# Designing a minibinder against an SCP2 domain-containing protein

The target was an SCP2 domain-containing protein from Alphaproteobacteria.

Target sequence: MGDAHAHAGAAAFEGRMDISGSGFWDLLVAAAADDADLCGKAAHARACAFAVRIDDAQHLLEFHRGVLARLEGKDLTGIRFSISGPRSEWEKVITGAIPYARAINVFHGRLRVEGDALSVLWMTPALWQLWRVSARLVGGIGHG

Starting binder sequence: MNKEVLEYLEELLESFEKDDNFDDDFESHNRYVLKEARDDGDDDLFDFIQYLFNSFEFFFEPYPKDDDDDDGEAFFDFLVFAIELLR

Co-folded model of the target and the binder:
Amino acid sequence: MGDAHAHAGAAAFEGRMDISGSGFWDLLVAAAADDADLCGKAAHARACAFAVRIDDAQHLLEFHRGVLARLEGKDLTGIRFSISGPRSEWEKVITGAIPYARAINVFHGRLRVEGDALSVLWMTPALWQLWRVSARLVGGIGHG
Amino acid sequence: MNKEVLEYLEELLESFEKDDNFDDDFESHNRYVLKEARDDGDDDLFDFIQYLFNSFEFFFEPYPKDDDDDDGEAFFDFLVFAIELLR
Repeated sequence: MGDAHAHAGAAAFEGRMDISGSGFWDLLVAAAADDADLCGKAAHARACAFAVRIDDAQHLLEFHRGVLARLEGKDLTGIRFSISGPRSEWEKVITGAIPYARAINVFHGRLRVEGDALSVLWMTPALWQLWRVSARLVGGIGHG
Repeated sequence: MNKEVLEYLEELLESFEKDDNFDDDFESHNRYVLKEARDDGDDDLFDFIQYLFNSFEFFFEPYPKDDDDDDGEAFFDFLVFAIELLR
């Protein structure tokens, strides 16, 4: 019982850094809206919905006219592709510890991308910049 | 368009692996591929290849800058990924 306070503090810190949680993805969507380079890279895509899967957690996202948004629910109808993998690999990508391309590489990476190949490739420059935005966001949270 | 993009990426990976002058030849190759797409009237292919080409610089940006000798590793990783996705 003496460690409950320390564990609660660590759990709260981990919760704010919890990339599996919807709170983090809400913050990332807001940060993405403020990144002009990302908006430019995504601006010409029609609506392209995709899933981010971190272990058992799923987040549905959509780029539409350069704007990233969360999609409600768990309905996979209409998604064009998914990016799935363990939390440990996602943490490396989201914090900027490894390049996104390394994480999705079939020989070295632990993220698996499945779906419509051209949609994936068309979104890759925007996704690449998105993880740069996430690295800035996480770095700012760590200092706060 | 998958077949044409696959061929482009396969040629690019082969050149990246074997051509000592890749940096110099890369832009010439892209201009050639884009010209062929334009001459064929394939606007969708032209736009897609142009978009990929404009995106490649991001794979050579430092990320993070703790290992300066690994230039091009992300680019290689992307090419391998993209080729396997299209096959």

All structures and changes in binding described here were computed, not measured.

## The binder's first helix and loop

The first candidate changed N to W at position 2 and Y to N at position 63. N2 had touched the target's L118, and Y63 its G96, I98, P99 and R132. The predicted outcome was a large loss of affinity. No reliable complex emerged. Losing the tyrosine's broad contact was a plausible cause, although the bulky tryptophan may have contributed.

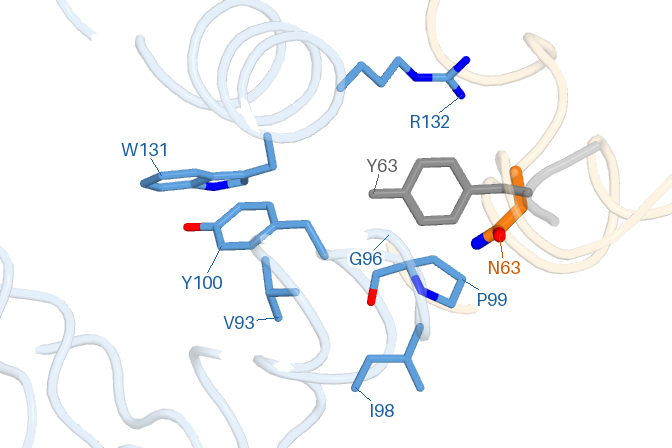
Y to N at position 63 near target G96, I98, P99 and R132, with the old side chain gray, the new one orange and target residues blue. Only one of the repeated predictions is pictured each time, with dashes for its possible hydrogen bonds; the description keeps to bonds found in a majority of the models.

## The faces of helices 3 and 4

The next mutations were D to V at position 47, which had grazed target W122, and E to L at position 84, which had rested on target V106. Next to the starting design, this variant was predicted to bind worse. V47 still grazed W122 and L84 added target F107, so these contacts did not explain the decline.

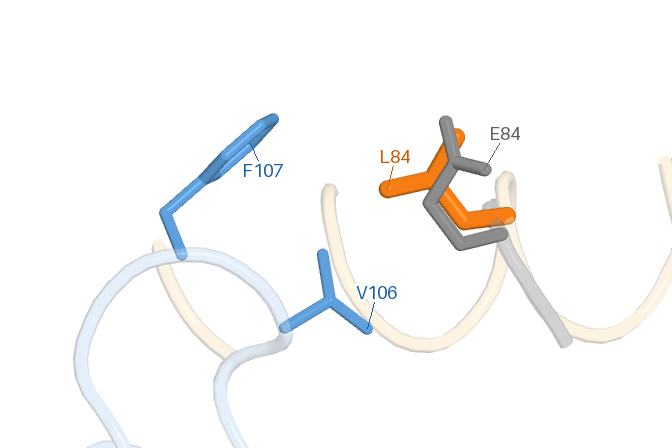
E to L at position 84, beside target V106 and F107.

Another candidate changed S to P at position 55, against target P125, and F to L at position 58, against target K41 and W128. With both applied, modelled binding was reduced. Those contacts disappeared, though L58 made a backbone hydrogen bond with target R132. Proline may have distorted helix 3.

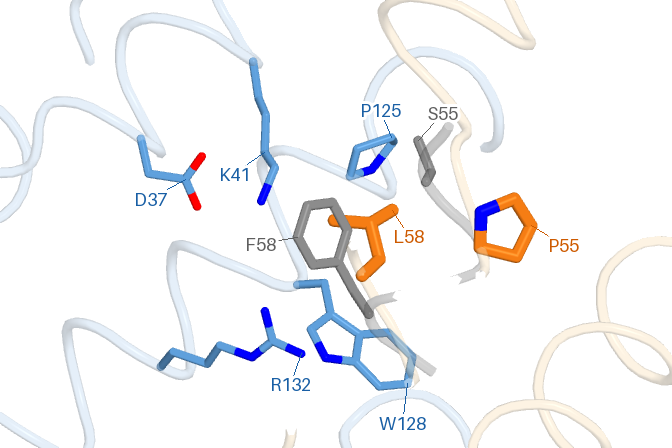
S to P at position 55 and F to L at position 58, near target K41, P125, W128 and R132.

S to G at position 55 was then paired with V to H at position 80, where valine had touched target F107. This binder was expected to grip the target less well. H80 kept that contact, but G55 lost target P125, and the flexible glycine may have loosened its helix.

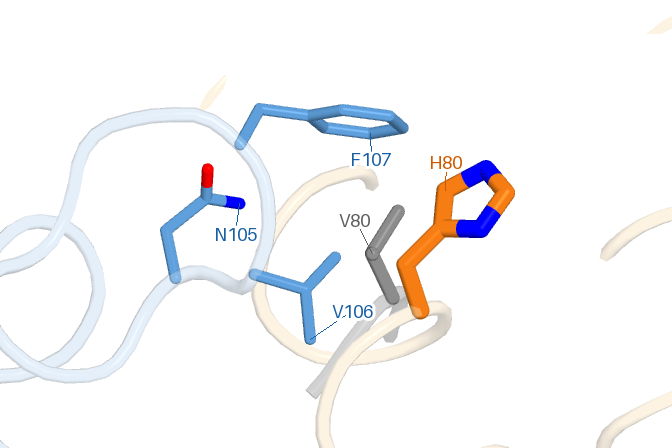
V to H at position 80, near target N105, V106 and F107.

Next came N to M at position 2, beside target L118, and L to I at position 85, against target A117, V120 and L121. A loss of affinity was predicted. Both positions kept their partners, leaving the cause unclear, although binder F48 lost contact with L118.

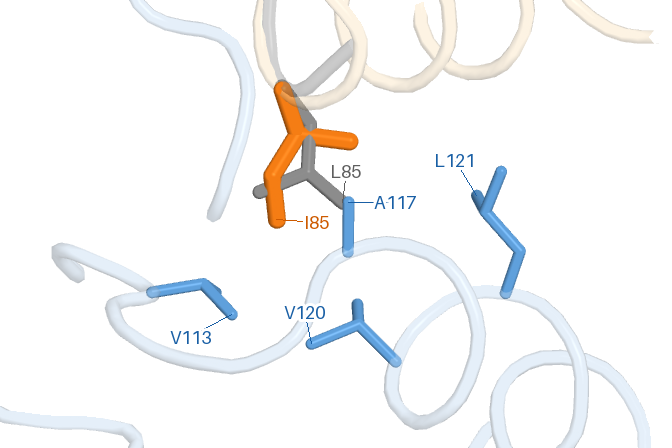
L to I at position 85, near target A117, V120 and L121.

The following candidate changed L to Y at position 52, which had only brushed target L121, and V to E at position 80, beside target F107. Compared with the starting design, it was predicted to bind better. Y52 lay against target L121 and P125 and hydrogen-bonded to the L121 backbone, while E80 kept F107 and hydrogen-bonded to target N105. Either new polar contact could have helped. Both mutations were carried forward in the best design so far.

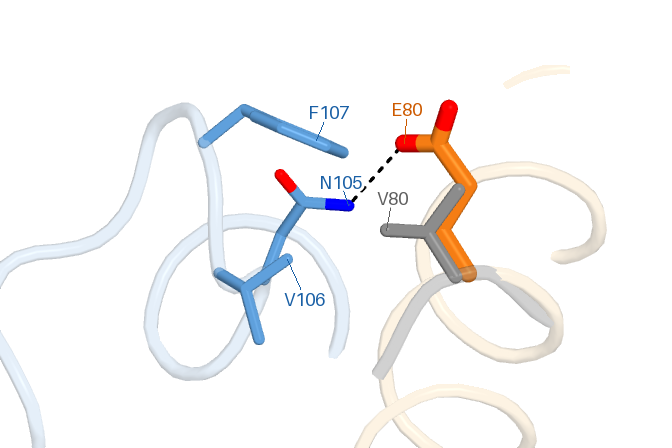
V to E at position 80, near target N105, V106 and F107.

## Polar and aromatic contacts of helix 4

On that background, D to N at position 77 accompanied E to Y at position 80. D77 had contacted target A101 and N105 and formed a salt bridge with R102, while E80 had bonded to N105. Computed binding was reduced. N77 lost the salt bridge, and Y80 touched target F107 without bonding to N105, suggesting weaker polar anchoring.

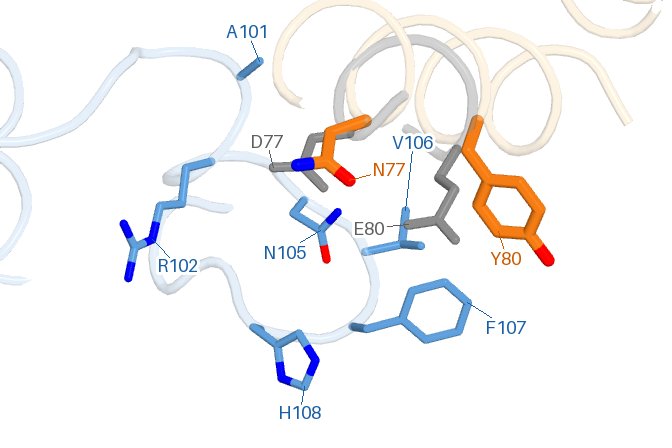
D to N at position 77 and E to Y at position 80, near target R102, N105 and F107.

Another candidate changed F to T at position 78 and F to W at position 81. F78 had lain against target L121, T124 and W128, and F81 against target I104, V113 and V120. This binder's predicted grip was far worse. It could not be placed reliably; threonine may have left a cavity, or tryptophan may have crowded the site.

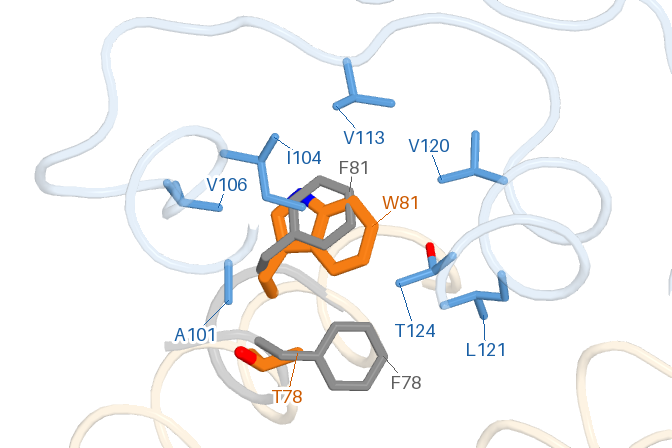
F to T at position 78 and F to W at position 81, near target I104, V113, V120, L121 and T124.

## Around the target's 117–129 helix and the 101–107 patch

N to E at position 2, beside target L118, was combined with F to Y at position 46, which had no lasting target contact. The prediction was essentially no change in affinity, and neither mutation was kept. Y46 stayed clear of the target. E2 still touched L118, apparently tolerating the like charge of nearby target D116.

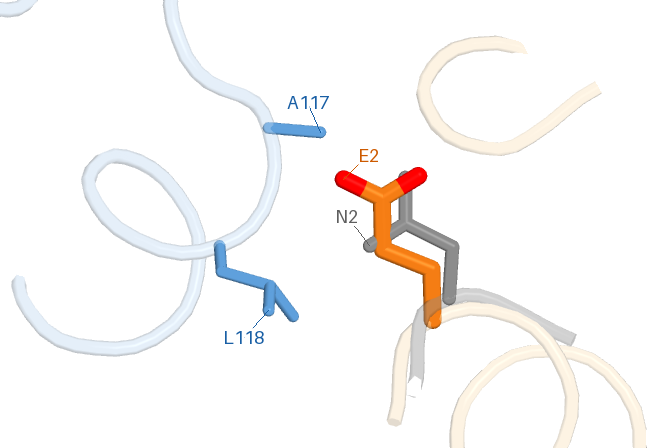
N to E at position 2, beside target A117 and L118.

Next came Y to F at position 52, which had bonded to the target's L121 backbone, and E to R at position 84, against target V106. Next to the best design so far, this variant was modelled as binding worse. R84 kept V106, but F52 made no stable contact, suggesting that the hydroxyl had held the ring in place.

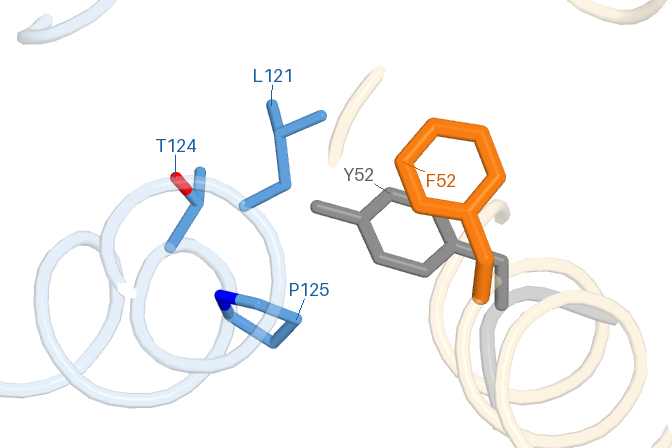
Y to F at position 52, near target L121, T124 and P125.

S to A at position 55, against target P125, was tried with D to S at position 77, the salt-bridge partner of target R102. With these applied, binding was expected to weaken. A55 kept its contact, whereas S77 retained target A101 and N105 but lost R102, perhaps because serine was too short to reach it.

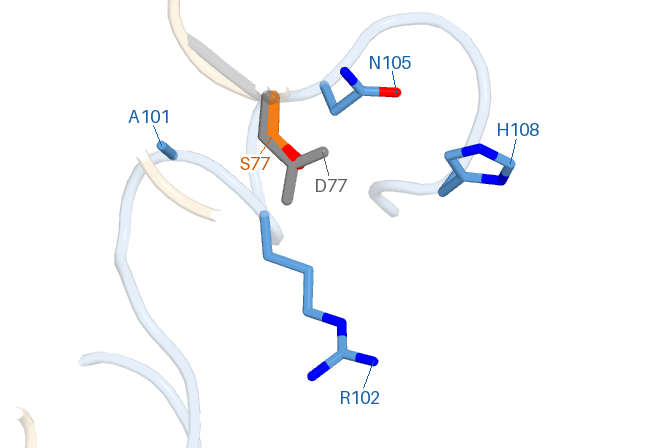
D to S at position 77, near target A101, R102 and N105.

N to M at position 2, beside target L118, returned with L to F at position 85, against target A117, V120 and L121. This binder had a poorer computed grip. M2 kept L118, while F85 exchanged L121 for target V113. The ring may have fitted less well, but both candidates altering position 85 also carried M2, so the effects could not be separated.

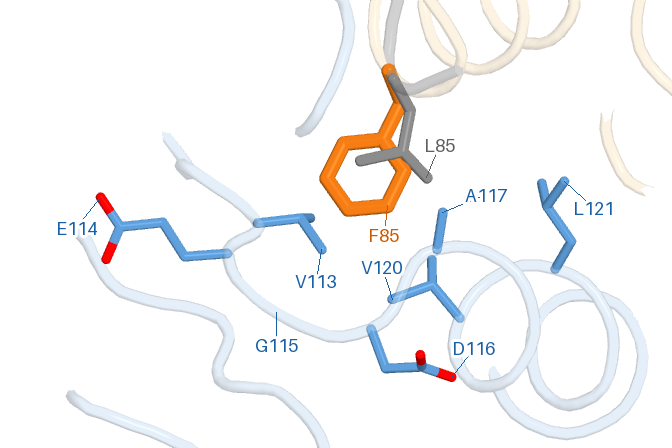
L to F at position 85, near target V113, A117, V120 and L121.

Another candidate changed E to R at position 61, which had formed a salt bridge with target R132, and F to A at position 78, against target L121, T124 and W128. The predicted loss of affinity was large. R61 disengaged, and A78 only skimmed target A101 and W128. Charge repulsion and lost hydrophobic packing were both plausible causes.

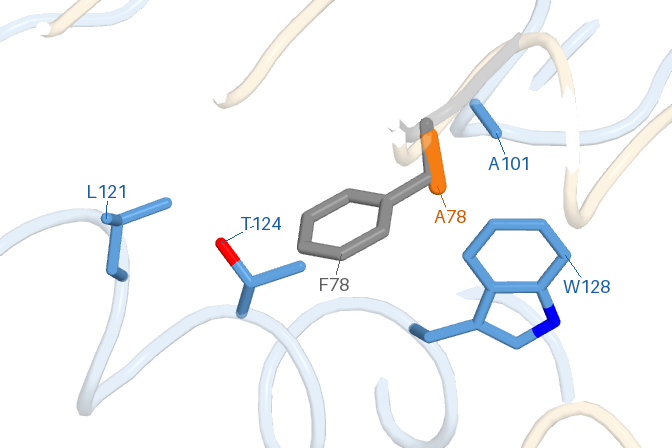
F to A at position 78, near target A101, L121, T124 and W128.

Y to M at position 52, the hydrogen-bond partner of target L121, accompanied F to L at position 81, against target I104, V113 and V120. This variant was predicted to bind less well than the best design so far. M52 could not maintain the hydrogen bond and L81 no longer reached V120; either loss could have mattered.

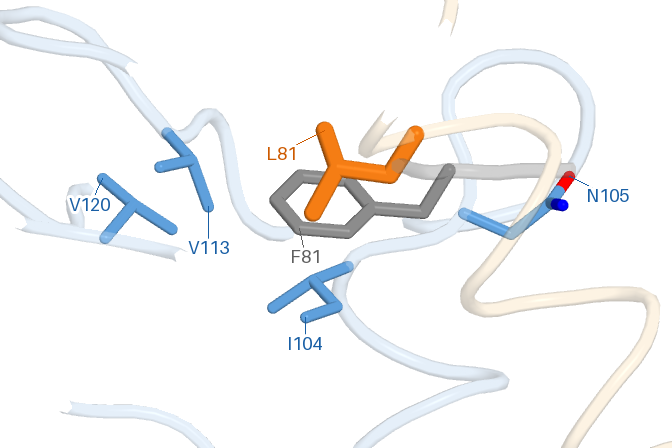
F to L at position 81, near target I104, V113 and V120.

D to N at position 77, beside target R102, was then paired with E to Q at position 80, bonded to target N105. Modelled binding was maintained, and the mutations were not kept. N77 touched R102 without a salt bridge, and Q80 preserved the N105 bond, so neither charge appeared essential. The earlier N77 candidate differed only in carrying Y80, suggesting that glutamine suited this site better than tyrosine.

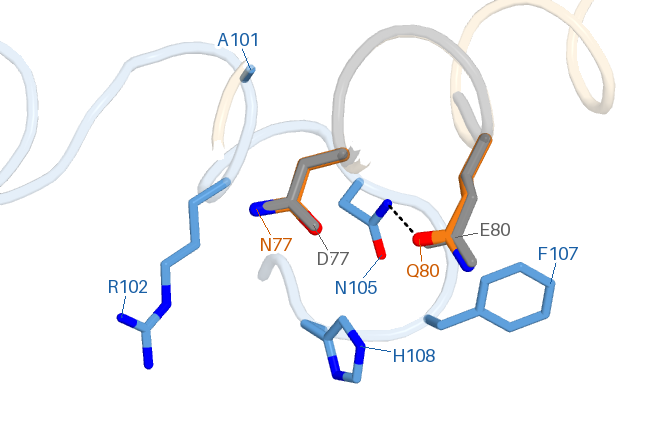
D to N at position 77 and E to Q at position 80, near target R102, N105 and F107.

Next came E to A at position 73, which had lightly touched target R102, and F to M at position 81, against target I104, V113 and V120. This binder was expected to hold the target less tightly. A73 made no lasting contact, and M81, like leucine, missed V120, hinting that phenylalanine filled this patch better.

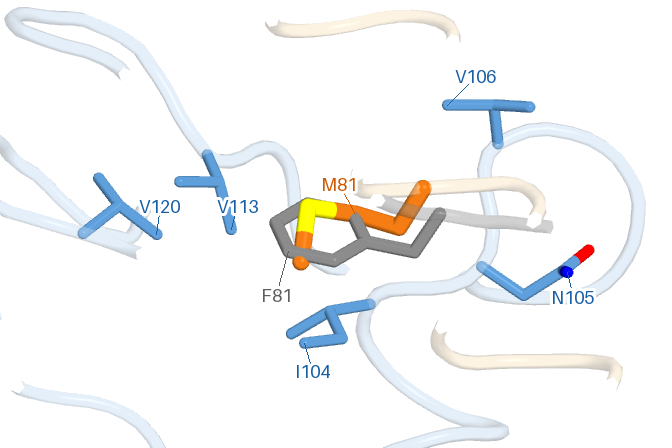
F to M at position 81, near target I104, V113 and V120.

## Around the target's W128

D to G at position 77, beside target A101, R102 and N105, was combined with F to K at position 78, against target L121, T124 and W128. The predicted outcome was a steep loss of affinity. No dependable binding arrangement was found. Glycine may have destabilized the helix, and burying lysine's charge would probably have been costly.

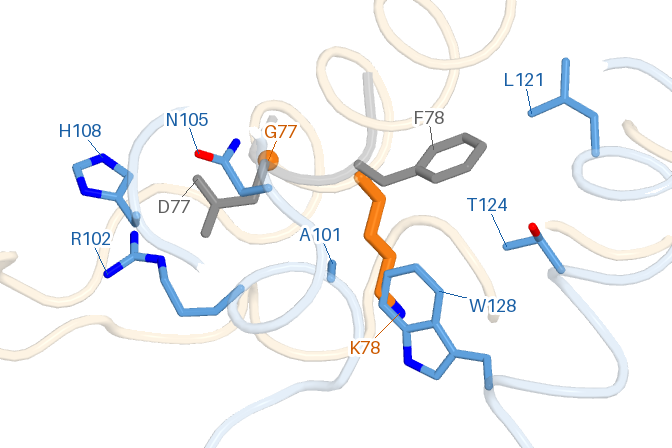
D to G at position 77 and F to K at position 78, overlaid on the earlier design's pose near target R102, N105, L121 and W128.

D to S at position 19, a loop site without steady target contact, accompanied F to V at position 58, against target K41, P125, W128 and Q129. Compared with the best design so far, this variant was predicted to bind better. V58 kept all but Q129 and gained a backbone hydrogen bond with target R132, while binder E57 formed a salt bridge with K41. The smaller side chain may have let helix 3 settle differently, though S19, still away from the target, could have helped indirectly. Both mutations were kept.

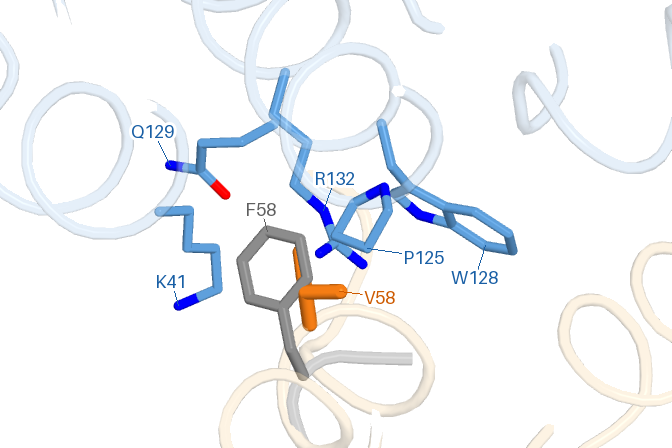
F to V at position 58, near target K41, P125, W128, Q129 and R132.

## The whole interface

That candidate was the best overall, differing from the start by S19, Y52, V58 and E80. Its interface was modelled with confidence, and its predicted binding was far better than the starting design's.

Final binder sequence: MNKEVLEYLEELLESFEKSDNFDDDFESHNRYVLKEARDDGDDDLFDFIQYYFNSFEVFFEPYPKDDDDDDGEAFFDFLEFAIELLR

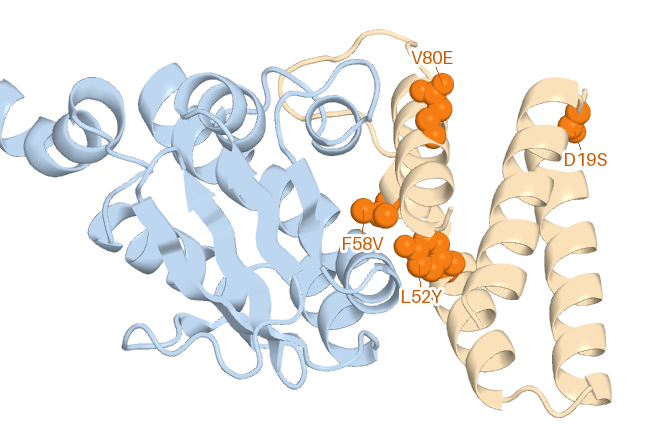
The final complex, with the target pale blue, the binder pale orange and side chains that differ from the start as orange spheres.

Because mutations came in pairs, preferences at single positions remained inferences. The predictions favored a hydrophobic face on binder helix 4: F78 against target L121, T124 and W128, F81 against target I104, V113 and V120, and L85 alongside. Beside it, they favored polar residues reaching target R102 and N105, with D or N at position 77 and E or Q at position 80. On helix 3, they favored Y52 bonded to the target's L121 backbone, S55 against target P125 and a compact V58, followed in the loop by Y63 against target G96, I98 and P99.

The predictions argued against small or charged residues at position 78, replacing F81 or Y63, removing the Y52 hydroxyl, and putting proline or glycine into the contacting helices.